Side-chain replacements in an antibody Fv designed against muconolactone delta-isomerase

The target was muconolactone delta-isomerase, a bacterial enzyme of aromatic compound breakdown. The site combined an aspartate-rich, largely helical stretch with a neighbouring strand and loop. All structures and binding outcomes were predictions from modelled interfaces, not measurements.

Target sequence: MEFLVRVDGADVYDLPDDEATALIEKERERGRELMEDGIIQDFWRIPGKPVNIGIWSASDVDALEEALTSLPVWSYADIDVTPLASHPMTE

Starting design: VH: EVQLQQSGAELVRPGASVKLSCTASGFTITDYRMHWVKQRPEQGLEWIGRINLKRGSTRYAPKFQDKATITADTSSNTAYLQLSSLTSEDTAVYYCTRTYDDSYFYLDYWGQGTTLTVSS VL: DIQMTQTTSSLSASLGDRVTISCRASQDIYEELNWYQQKPDGTVKLLIYYADILQSGVPSRFSGSGSGTDYSLTISNLEQEDIATYFCQQVDGLRFTFGGGTKLEIK

Here is the predicted structure of the unmutated complex.
Amino acid sequence: MEFLVRVDGADVYDLPDDEATALIEKERERGRELMEDGIIQDFWRIPGKPVNIGIWSASDVDALEEALTSLPVWSYADIDVTPLASHPMTE
Amino acid sequence: EVQLQQSGAELVRPGASVKLSCTASGFTITDYRMHWVKQRPEQGLEWIGRINLKRGSTRYAPKFQDKATITADTSSNTAYLQLSSLTSEDTAVYYCTRTYDDSYFYLDYWGQGTTLTVSS
Amino acid sequence: DIQMTQTTSSLSASLGDRVTISCRASQDIYEELNWYQQKPDGTVKLLIYYADILQSGVPSRFSGSGSGTDYSLTISNLEQEDIATYFCQQVDGLRFTFGGGTKLEIK
Repeated sequence: MEFLVRVDGADVYDLPDDEATALIEKERERGRELMEDGIIQDFWRIPGKPVNIGIWSASDVDALEEALTSLPVWSYADIDVTPLASHPMTE
Repeated sequence: EVQLQQSGAELVRPGASVKLSCTASGFTITDYRMHWVKQRPEQGLEWIGRINLKRGSTRYAPKFQDKATITADTSSNTAYLQLSSLTSEDTAVYYCTRTYDDSYFYLDYWGQGTTLTVSS
Repeated sequence: DIQMTQTTSSLSASLGDRVTISCRASQDIYEELNWYQQKPDGTVKLLIYYADILQSGVPSRFSGSGSGTDYSLTISNLEQEDIATYFCQQVDGLRFTFGGGTKLEIK
């Protein structure tokens, strides 16, 4: 199943300096792992904002939630998920 | 219309402190992050720091950590920059500016600048 | 911290010219770079954000480009009002680092 995932990390940048720096580094590392595992299929930054939009692939909503909660920024980020289905024009 | 009106020029002695002001109109400073930037004569711009009133947080460049204090007063819609233990290196123009409400990545409106002269 | 270098501190050009101002970062900054214009009277305006996106109200003769460590601002068809100092700025959400500026003069 594919999901449109929007991760807004703005609140991370208001944390104490050492905490914010460490969290951003861990987030980048975890993001790379999710891309290597094929969970994050495509990934984009909204220009001028600490907001990422991606296409995530997971077997079901429980698997997606496990992947999302594994993000270091989970407790701080505002995350929106939109499930995607096949479009009749591409079947 | 968005405007940032800064206080007038200051002439102060070494060792003193000064507090510069920046009053916003056309927006509410609690919805934005307010920044201060230094420019010495014939030199570039240096970011001093910012305040986020919504989160109650401040952040400073390392060079200014022990020099600058950024505060604000929501009732007057005014941000402040206090500089302590002034030296000739503090002689500069100081700008206030803001980032867009949900973005940290660009400074979209700037005040006119305040000239500070530190002279013995 | 990231260093931003504008090796050209002053540049002279004629009206109607195409001018390119360069900015180099000490490491990859992933297009998180802005351009600002400071007029002789001290007025500062944002021109370009995220390397190549034009701020609202900025003339289309301004454009930005670059990736990795190398970025540039281009002014096509130079006009008298473009007399200013141009600053690049790296942002990463935690720090805001400016280049040294490039002063543009009309000869």

Residues were numbered sequentially along each chain, without an antibody numbering scheme. At the start, heavy-chain Arg33 and Arg50 formed salt bridges with target Asp14, heavy-chain Arg55 with target Asp11, and heavy-chain Arg59 and light-chain Arg95 with target Asp17. Light-chain Glu32 paired with target Arg45. Each mutant was made from the running best, initially this design, and compared with it.

For the light-chain Ile53Glu/Asp92Ser/Leu94Arg mutant, predicted affinity fell sharply. Ile53 had rested on target Pro47 and Leu94 on target Tyr13 and Ile24, while Asp92 grazed target Tyr13. Placing charges at these nonpolar contacts may have been costly, but the mutant could not be positioned reliably.

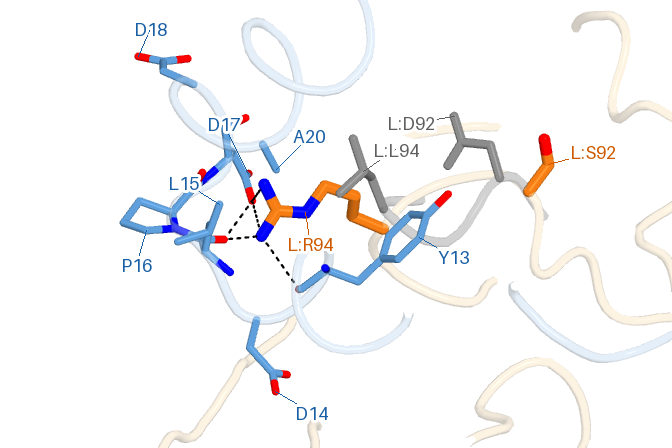
Light-chain Leu94Arg/Asp92Ser near target Tyr13, Asp17 and Ala20, with old side chains in gray, new ones in orange and target residues in blue. Each close-up shows one of several predicted models, with close polar atoms joined by dashes; the discussion ignores those that don't recur across predictions.

Heavy-chain Asn52Ile/Ser57Thr with light-chain Gly93Ala was a downgrade to predicted binding. Isoleucine could not reproduce the side-chain hydrogen bond from Asn52 to target Asp14, and the other replaced residues had made only marginal contact. Without a dependable model of the complex, the cause remained open.

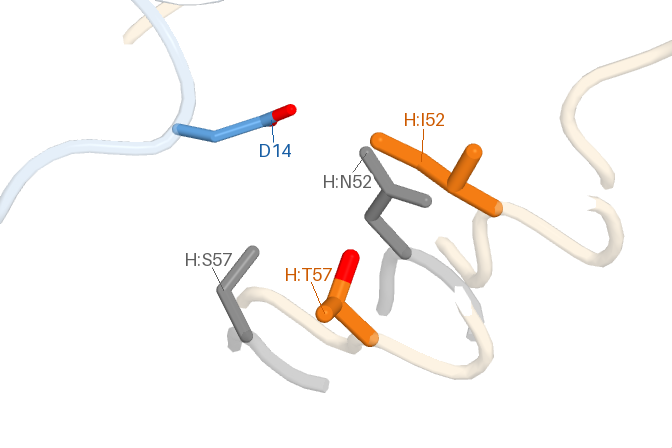
Heavy-chain Asn52Ile/Ser57Thr beside target Asp14.

The effect of heavy-chain Ser103Ala/Tyr104Glu with light-chain Asp92Tyr was a reduction in computed binding. The heavy-chain residues had skimmed the target loop around Gly48, and the new contacts were unresolved. Glutamate may have been unwelcome near an already acidic surface, although its effect was not isolated.

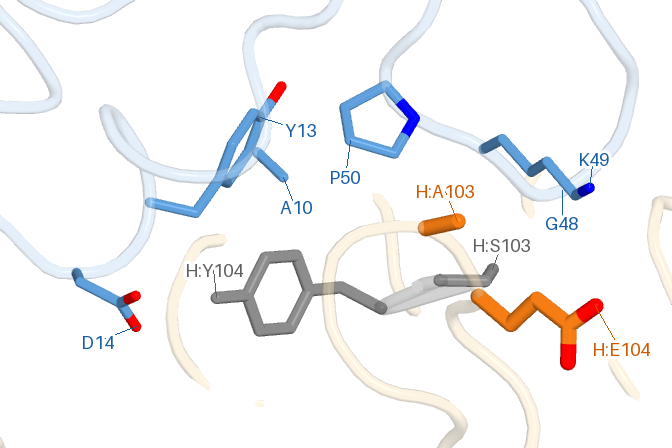
Heavy-chain Ser103Ala/Tyr104Glu with target Ala10, Tyr13, Asp14 and Gly48 to Pro50.

In a word, the prediction for light-chain Tyr50Arg/Leu94Met was worse. The mutant gave up the ring lying against target Pro47 and the branched side chain against target Tyr13 and Ile24. No trustworthy arrangement emerged, so poorer packing by the more flexible replacements was only a possibility.

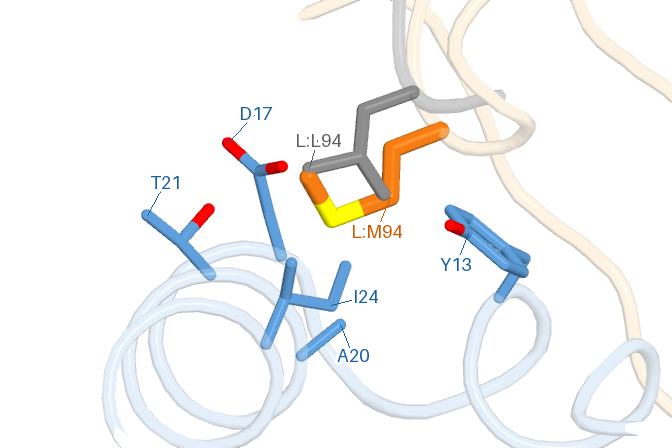
Light-chain Leu94Met among target Tyr13, Asp17, Ala20, Thr21 and Ile24.

For heavy-chain Arg33Ser/Ser57Lys, expected affinity dropped below that of the running best. Serine could not maintain the salt bridge from Arg33 to target Asp14. A lysine introduced near the same aspartate apparently did not compensate, though the mutant's placement was uncertain.

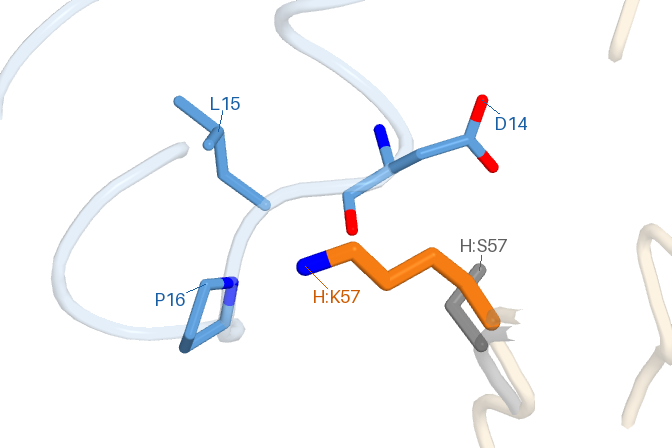
Heavy-chain Ser57Lys, overlaid on the earlier design's pose, near target Asp14, Leu15 and Pro16.

Heavy-chain Arg55Ser/Tyr104Asn/Tyr106Ile amounted to a downgrade in modelled binding. It removed the charge paired with target Asp11 and the aromatic rings beside target Gly48. Either loss could have mattered, and no reliable structure was available to distinguish them.

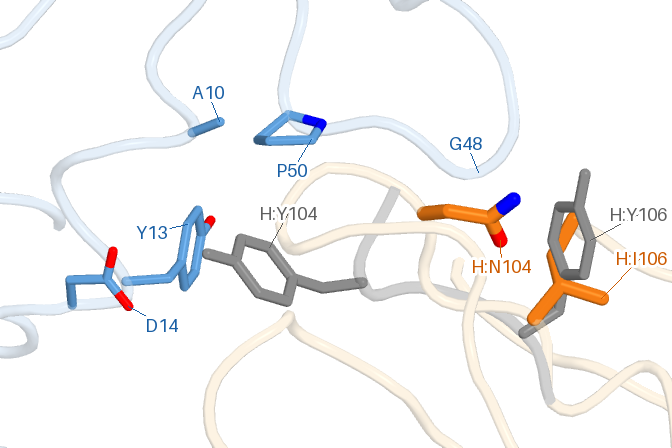
Heavy-chain Tyr104Asn/Tyr106Ile near target Ala10, Tyr13, Asp14, Gly48 and Pro50.

The predicted effect of heavy-chain Ser103Thr with light-chain Tyr50Trp/Leu94Tyr was a large reduction in binding. Every replacement added bulk, including where the light chain already met target Pro47, Tyr13 and Ile24. A poorer fit was plausible, but the new geometry could not be established.

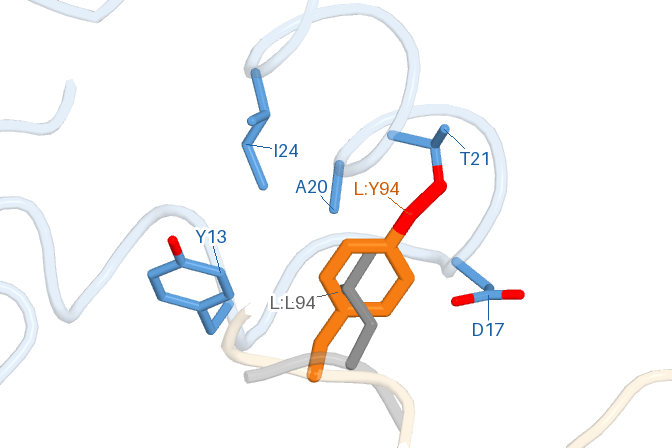
Light-chain Leu94Tyr with target Tyr13, Asp17, Ala20, Thr21 and Ile24.

The computed verdict on heavy-chain Arg55Lys with light-chain Asp92Tyr/Arg95His was better. Lys55 preserved the salt bridge to target Asp11. Tyr92 lay against target Arg28 and hydrogen-bonded to it, contacts the short aspartate had not made. His95 replaced a salt bridge to target Asp17 with a hydrogen bond, while light-chain Leu94 traded packing against target Ile24 for target Asp17. The tyrosine was a likely contributor, though it had also appeared in a losing combination. All three replacements were carried forward.

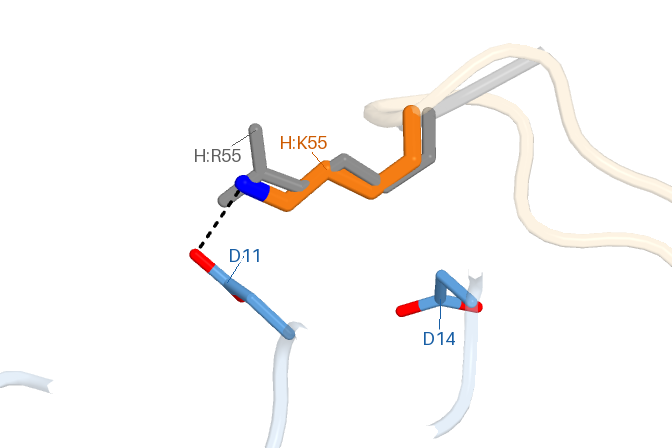
Heavy-chain Arg55Lys beside target Asp11 and Asp14.

For heavy-chain Tyr104Met with light-chain Tyr30Asp, predicted affinity rose. In the running best, Tyr104 had settled against target Ala10 and Pro50. Met104 kept those contacts, reached target Tyr13 and formed a backbone-to-backbone hydrogen bond with target Gly48, suggesting that a flexible nonpolar side chain fitted well between helix and loop. Asp30 only brushed target Arg45, although their opposite charges may have helped. This mutant became the running best.

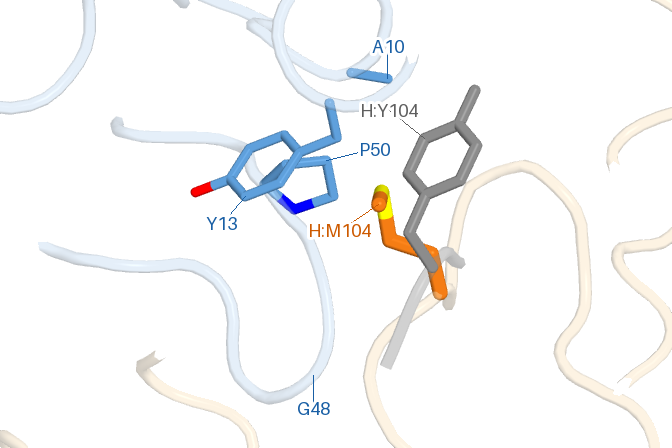
Heavy-chain Tyr104Met among target Ala10, Tyr13, Gly48 and Pro50.

Heavy-chain Lys55Arg/Asp102Pro with light-chain Tyr92Asn represented a major downgrade to expected binding. It removed the salt bridge from Asp102 to target Lys49 and the ring resting on target Arg28, and proline may also have distorted the heavy-chain loop. Arg55 had paired with target Asp11 in the starting design, making it a less obvious culprit. The complex was too uncertain to settle the question.

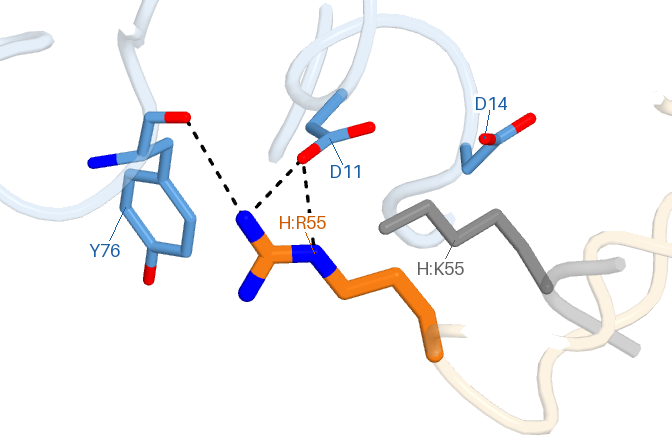
Heavy-chain Lys55Arg near target Asp11, Asp14 and Tyr76.

The effect of heavy-chain Ser57Asp/Asp102Asn with light-chain Ile53Thr, judged against the running best, was a reduction in modelled binding. Ser57, by now hydrogen-bonded to target Asp14, gave way to a negative charge that probably repelled that residue. Asn102 lost the salt bridge with target Lys49, and Thr53 scarcely reached target Pro47. New packing between light-chain Tyr49 and target Gly48 did not offset these changes.

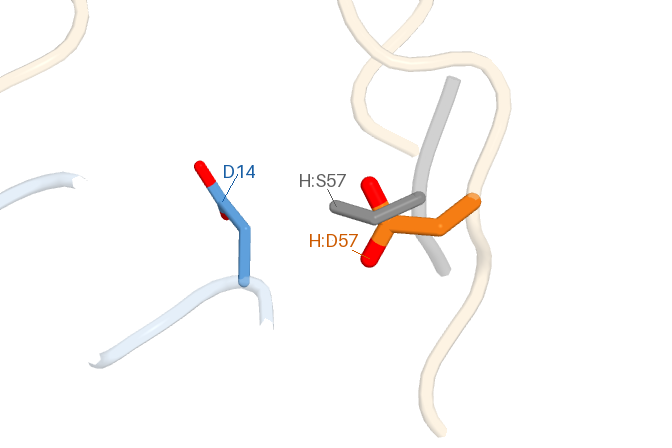
Heavy-chain Ser57Asp beside target Asp14.

Summed up in a word, heavy-chain Lys55Trp/Ser103Glu was predicted to be worse. Trp55 lay against target Asp11 and Asp14 but offered Asp11 only a hydrogen bond in place of a salt bridge. Glu103 gained a salt bridge to target Lys49, and packing against target Asp14 passed from heavy-chain Ser57 to Asn52. The positive charge at position 55 may have been worth more than the new contacts.

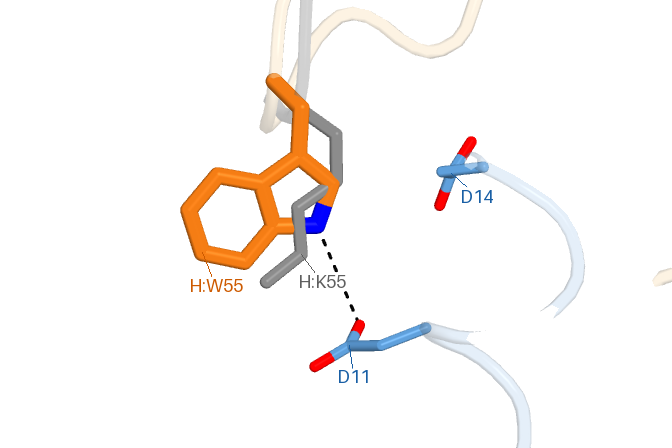
Heavy-chain Lys55Trp beside target Asp11 and Asp14.

For heavy-chain Arg33Tyr/Arg59Tyr with light-chain Tyr92Asp, computed affinity fell steeply. The arginines had paired with target Asp14 and Asp17, Arg59 had also hydrogen-bonded to the backbone of target Tyr13 and Leu15, and Tyr92 had engaged target Arg28. Withdrawing positive charge from this acidic surface was probably costly, although no dependable binding mode was obtained.

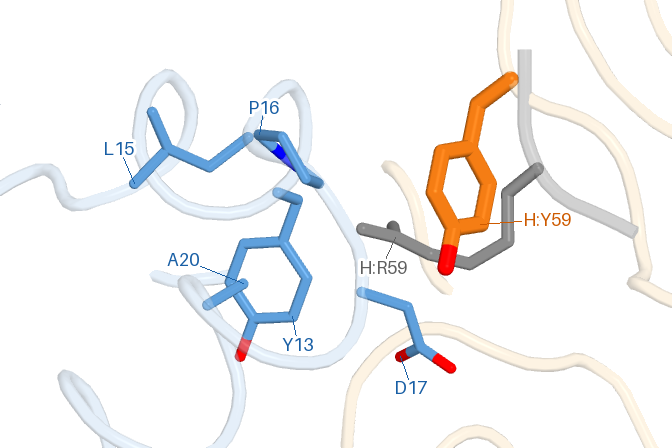
Heavy-chain Arg59Tyr with target Tyr13, Leu15, Pro16, Asp17 and Ala20.

Heavy-chain Asn52Ser/Asp101Glu/Ser103Ala was an upgrade to predicted binding. Ser52 lost the hydrogen bond to target Asp14, neither acid at position 101 made lasting contact, and Ala103 rested on target Lys49 as serine had. Heavy-chain Asp102 also lost its salt bridge to that lysine. The contacts did not explain the gain. This mutant became the running best.

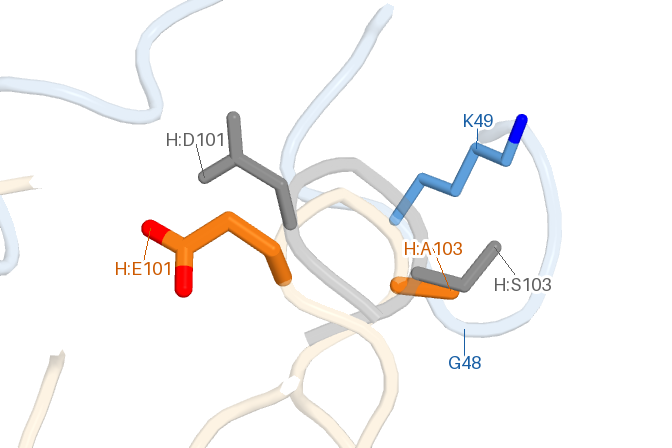
Heavy-chain Ser103Ala/Asp101Glu near target Gly48 and Lys49.

The effect of heavy-chain Phe105Gln with light-chain Tyr92Gln/His95Arg was a large reduction in expected binding. Phe105 had covered target Tyr13, Gly48, Lys49 and Pro50, whereas glutamine met only Gly48, adding a backbone hydrogen bond there. Gln92 merely grazed target Tyr13 and Arg28, and heavy-chain Ser57 no longer packed against target Asp14. The lost aromatic contacts probably outweighed the salt bridge that Arg95 restored to target Asp17.

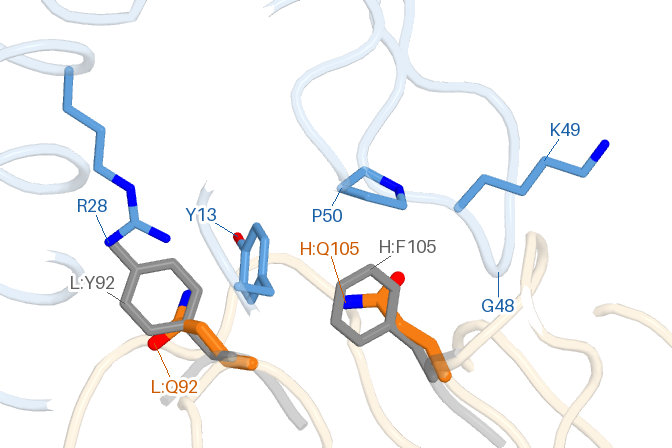
Heavy-chain Phe105Gln and light-chain Tyr92Gln with target Tyr13, Arg28 and Gly48 to Pro50.

The modelled verdict on heavy-chain Arg33His with light-chain Leu94Thr was far worse. Histidine, shorter and mostly uncharged, lost the salt bridge to target Asp14 and found no stable partner. Threonine only skimmed target Tyr13, Asp17, Ala20 and Thr21, where leucine had fitted closely. Heavy-chain Ser57 again lost its packing against target Asp14. Either replacement could have accounted for the decline.

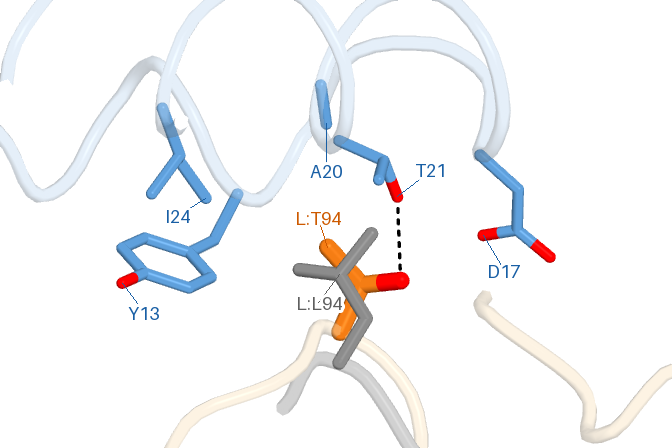
Light-chain Leu94Thr among target Tyr13, Asp17, Ala20, Thr21 and Ile24.

For heavy-chain Ser52Asn/Asp102Leu with light-chain Tyr92Phe, predicted affinity fell far below that of the running best. Asn52 regained its hydrogen bond to target Asp14, and position 102 remained in only glancing contact with target Lys49. Phe92 still lay against target Arg28 but lacked the hydroxyl to hydrogen-bond with it. That bond may have been important, although the heavy-chain replacements could also have contributed.

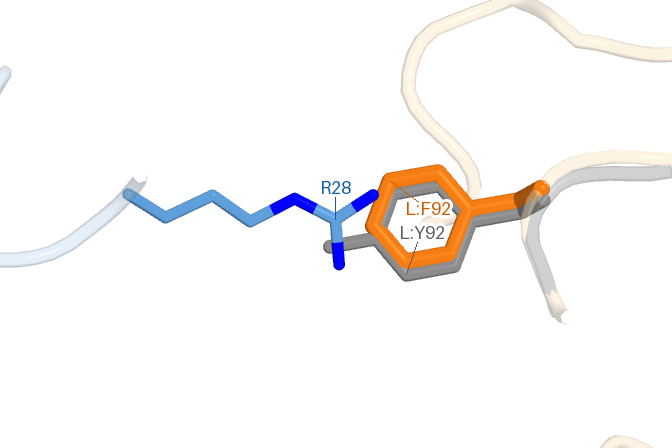
Light-chain Tyr92Phe beside target Arg28.

The best design overall carried heavy-chain Asn52Ser/Arg55Lys/Asp101Glu/Ser103Ala/Tyr104Met and light-chain Tyr30Asp/Asp92Tyr/Arg95His. It was predicted to bind far better than the starting design, and its interface was modelled with confidence.

Final design: VH: EVQLQQSGAELVRPGASVKLSCTASGFTITDYRMHWVKQRPEQGLEWIGRISLKKGSTRYAPKFQDKATITADTSSNTAYLQLSSLTSEDTAVYYCTRTYEDAMFYLDYWGQGTTLTVSS VL: DIQMTQTTSSLSASLGDRVTISCRASQDIDEELNWYQQKPDGTVKLLIYYADILQSGVPSRFSGSGSGTDYSLTISNLEQEDIATYFCQQVYGLHFTFGGGTKLEIK

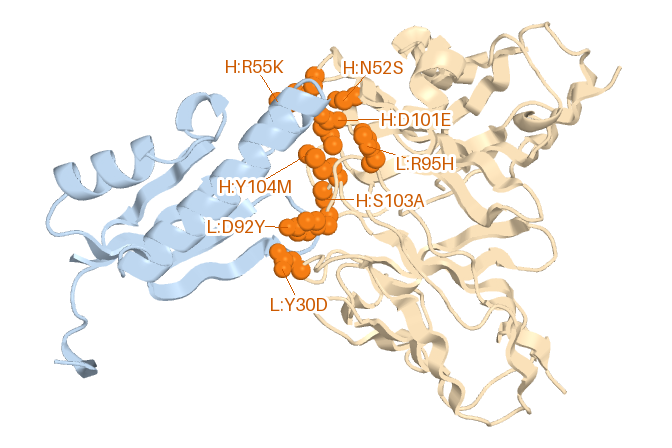
The final complex, with the target in pale blue, the binder in pale orange and the side chains that differed from the start as orange spheres.

Because replacements were always combined, preferences at single positions remained inferences. The predictions favoured positive charge facing target Asp11, Asp14 and Asp17, supplied by heavy-chain Arg33, Arg50, Lys55 and Arg59 and supported by hydrogen bonds from heavy-chain Ser57 and light-chain His95. They favoured nonpolar or aromatic side chains at heavy-chain positions 104 to 106, between target Tyr13 and the Gly48 loop, and light-chain Tyr49, Tyr50 and Ile53 around target Pro47. Light-chain Glu32 complemented target Arg45, light-chain Tyr92 offered target Arg28 both a ring and a hydroxyl, and light-chain Leu94 supplied medium-sized nonpolar packing beside target Tyr13 and Ala20. The predictions disfavoured mutants that removed the heavy-chain positive charges, placed an acid beside target Asp14, made the nonpolar contacts polar, or replaced light-chain Tyr92 or Leu94.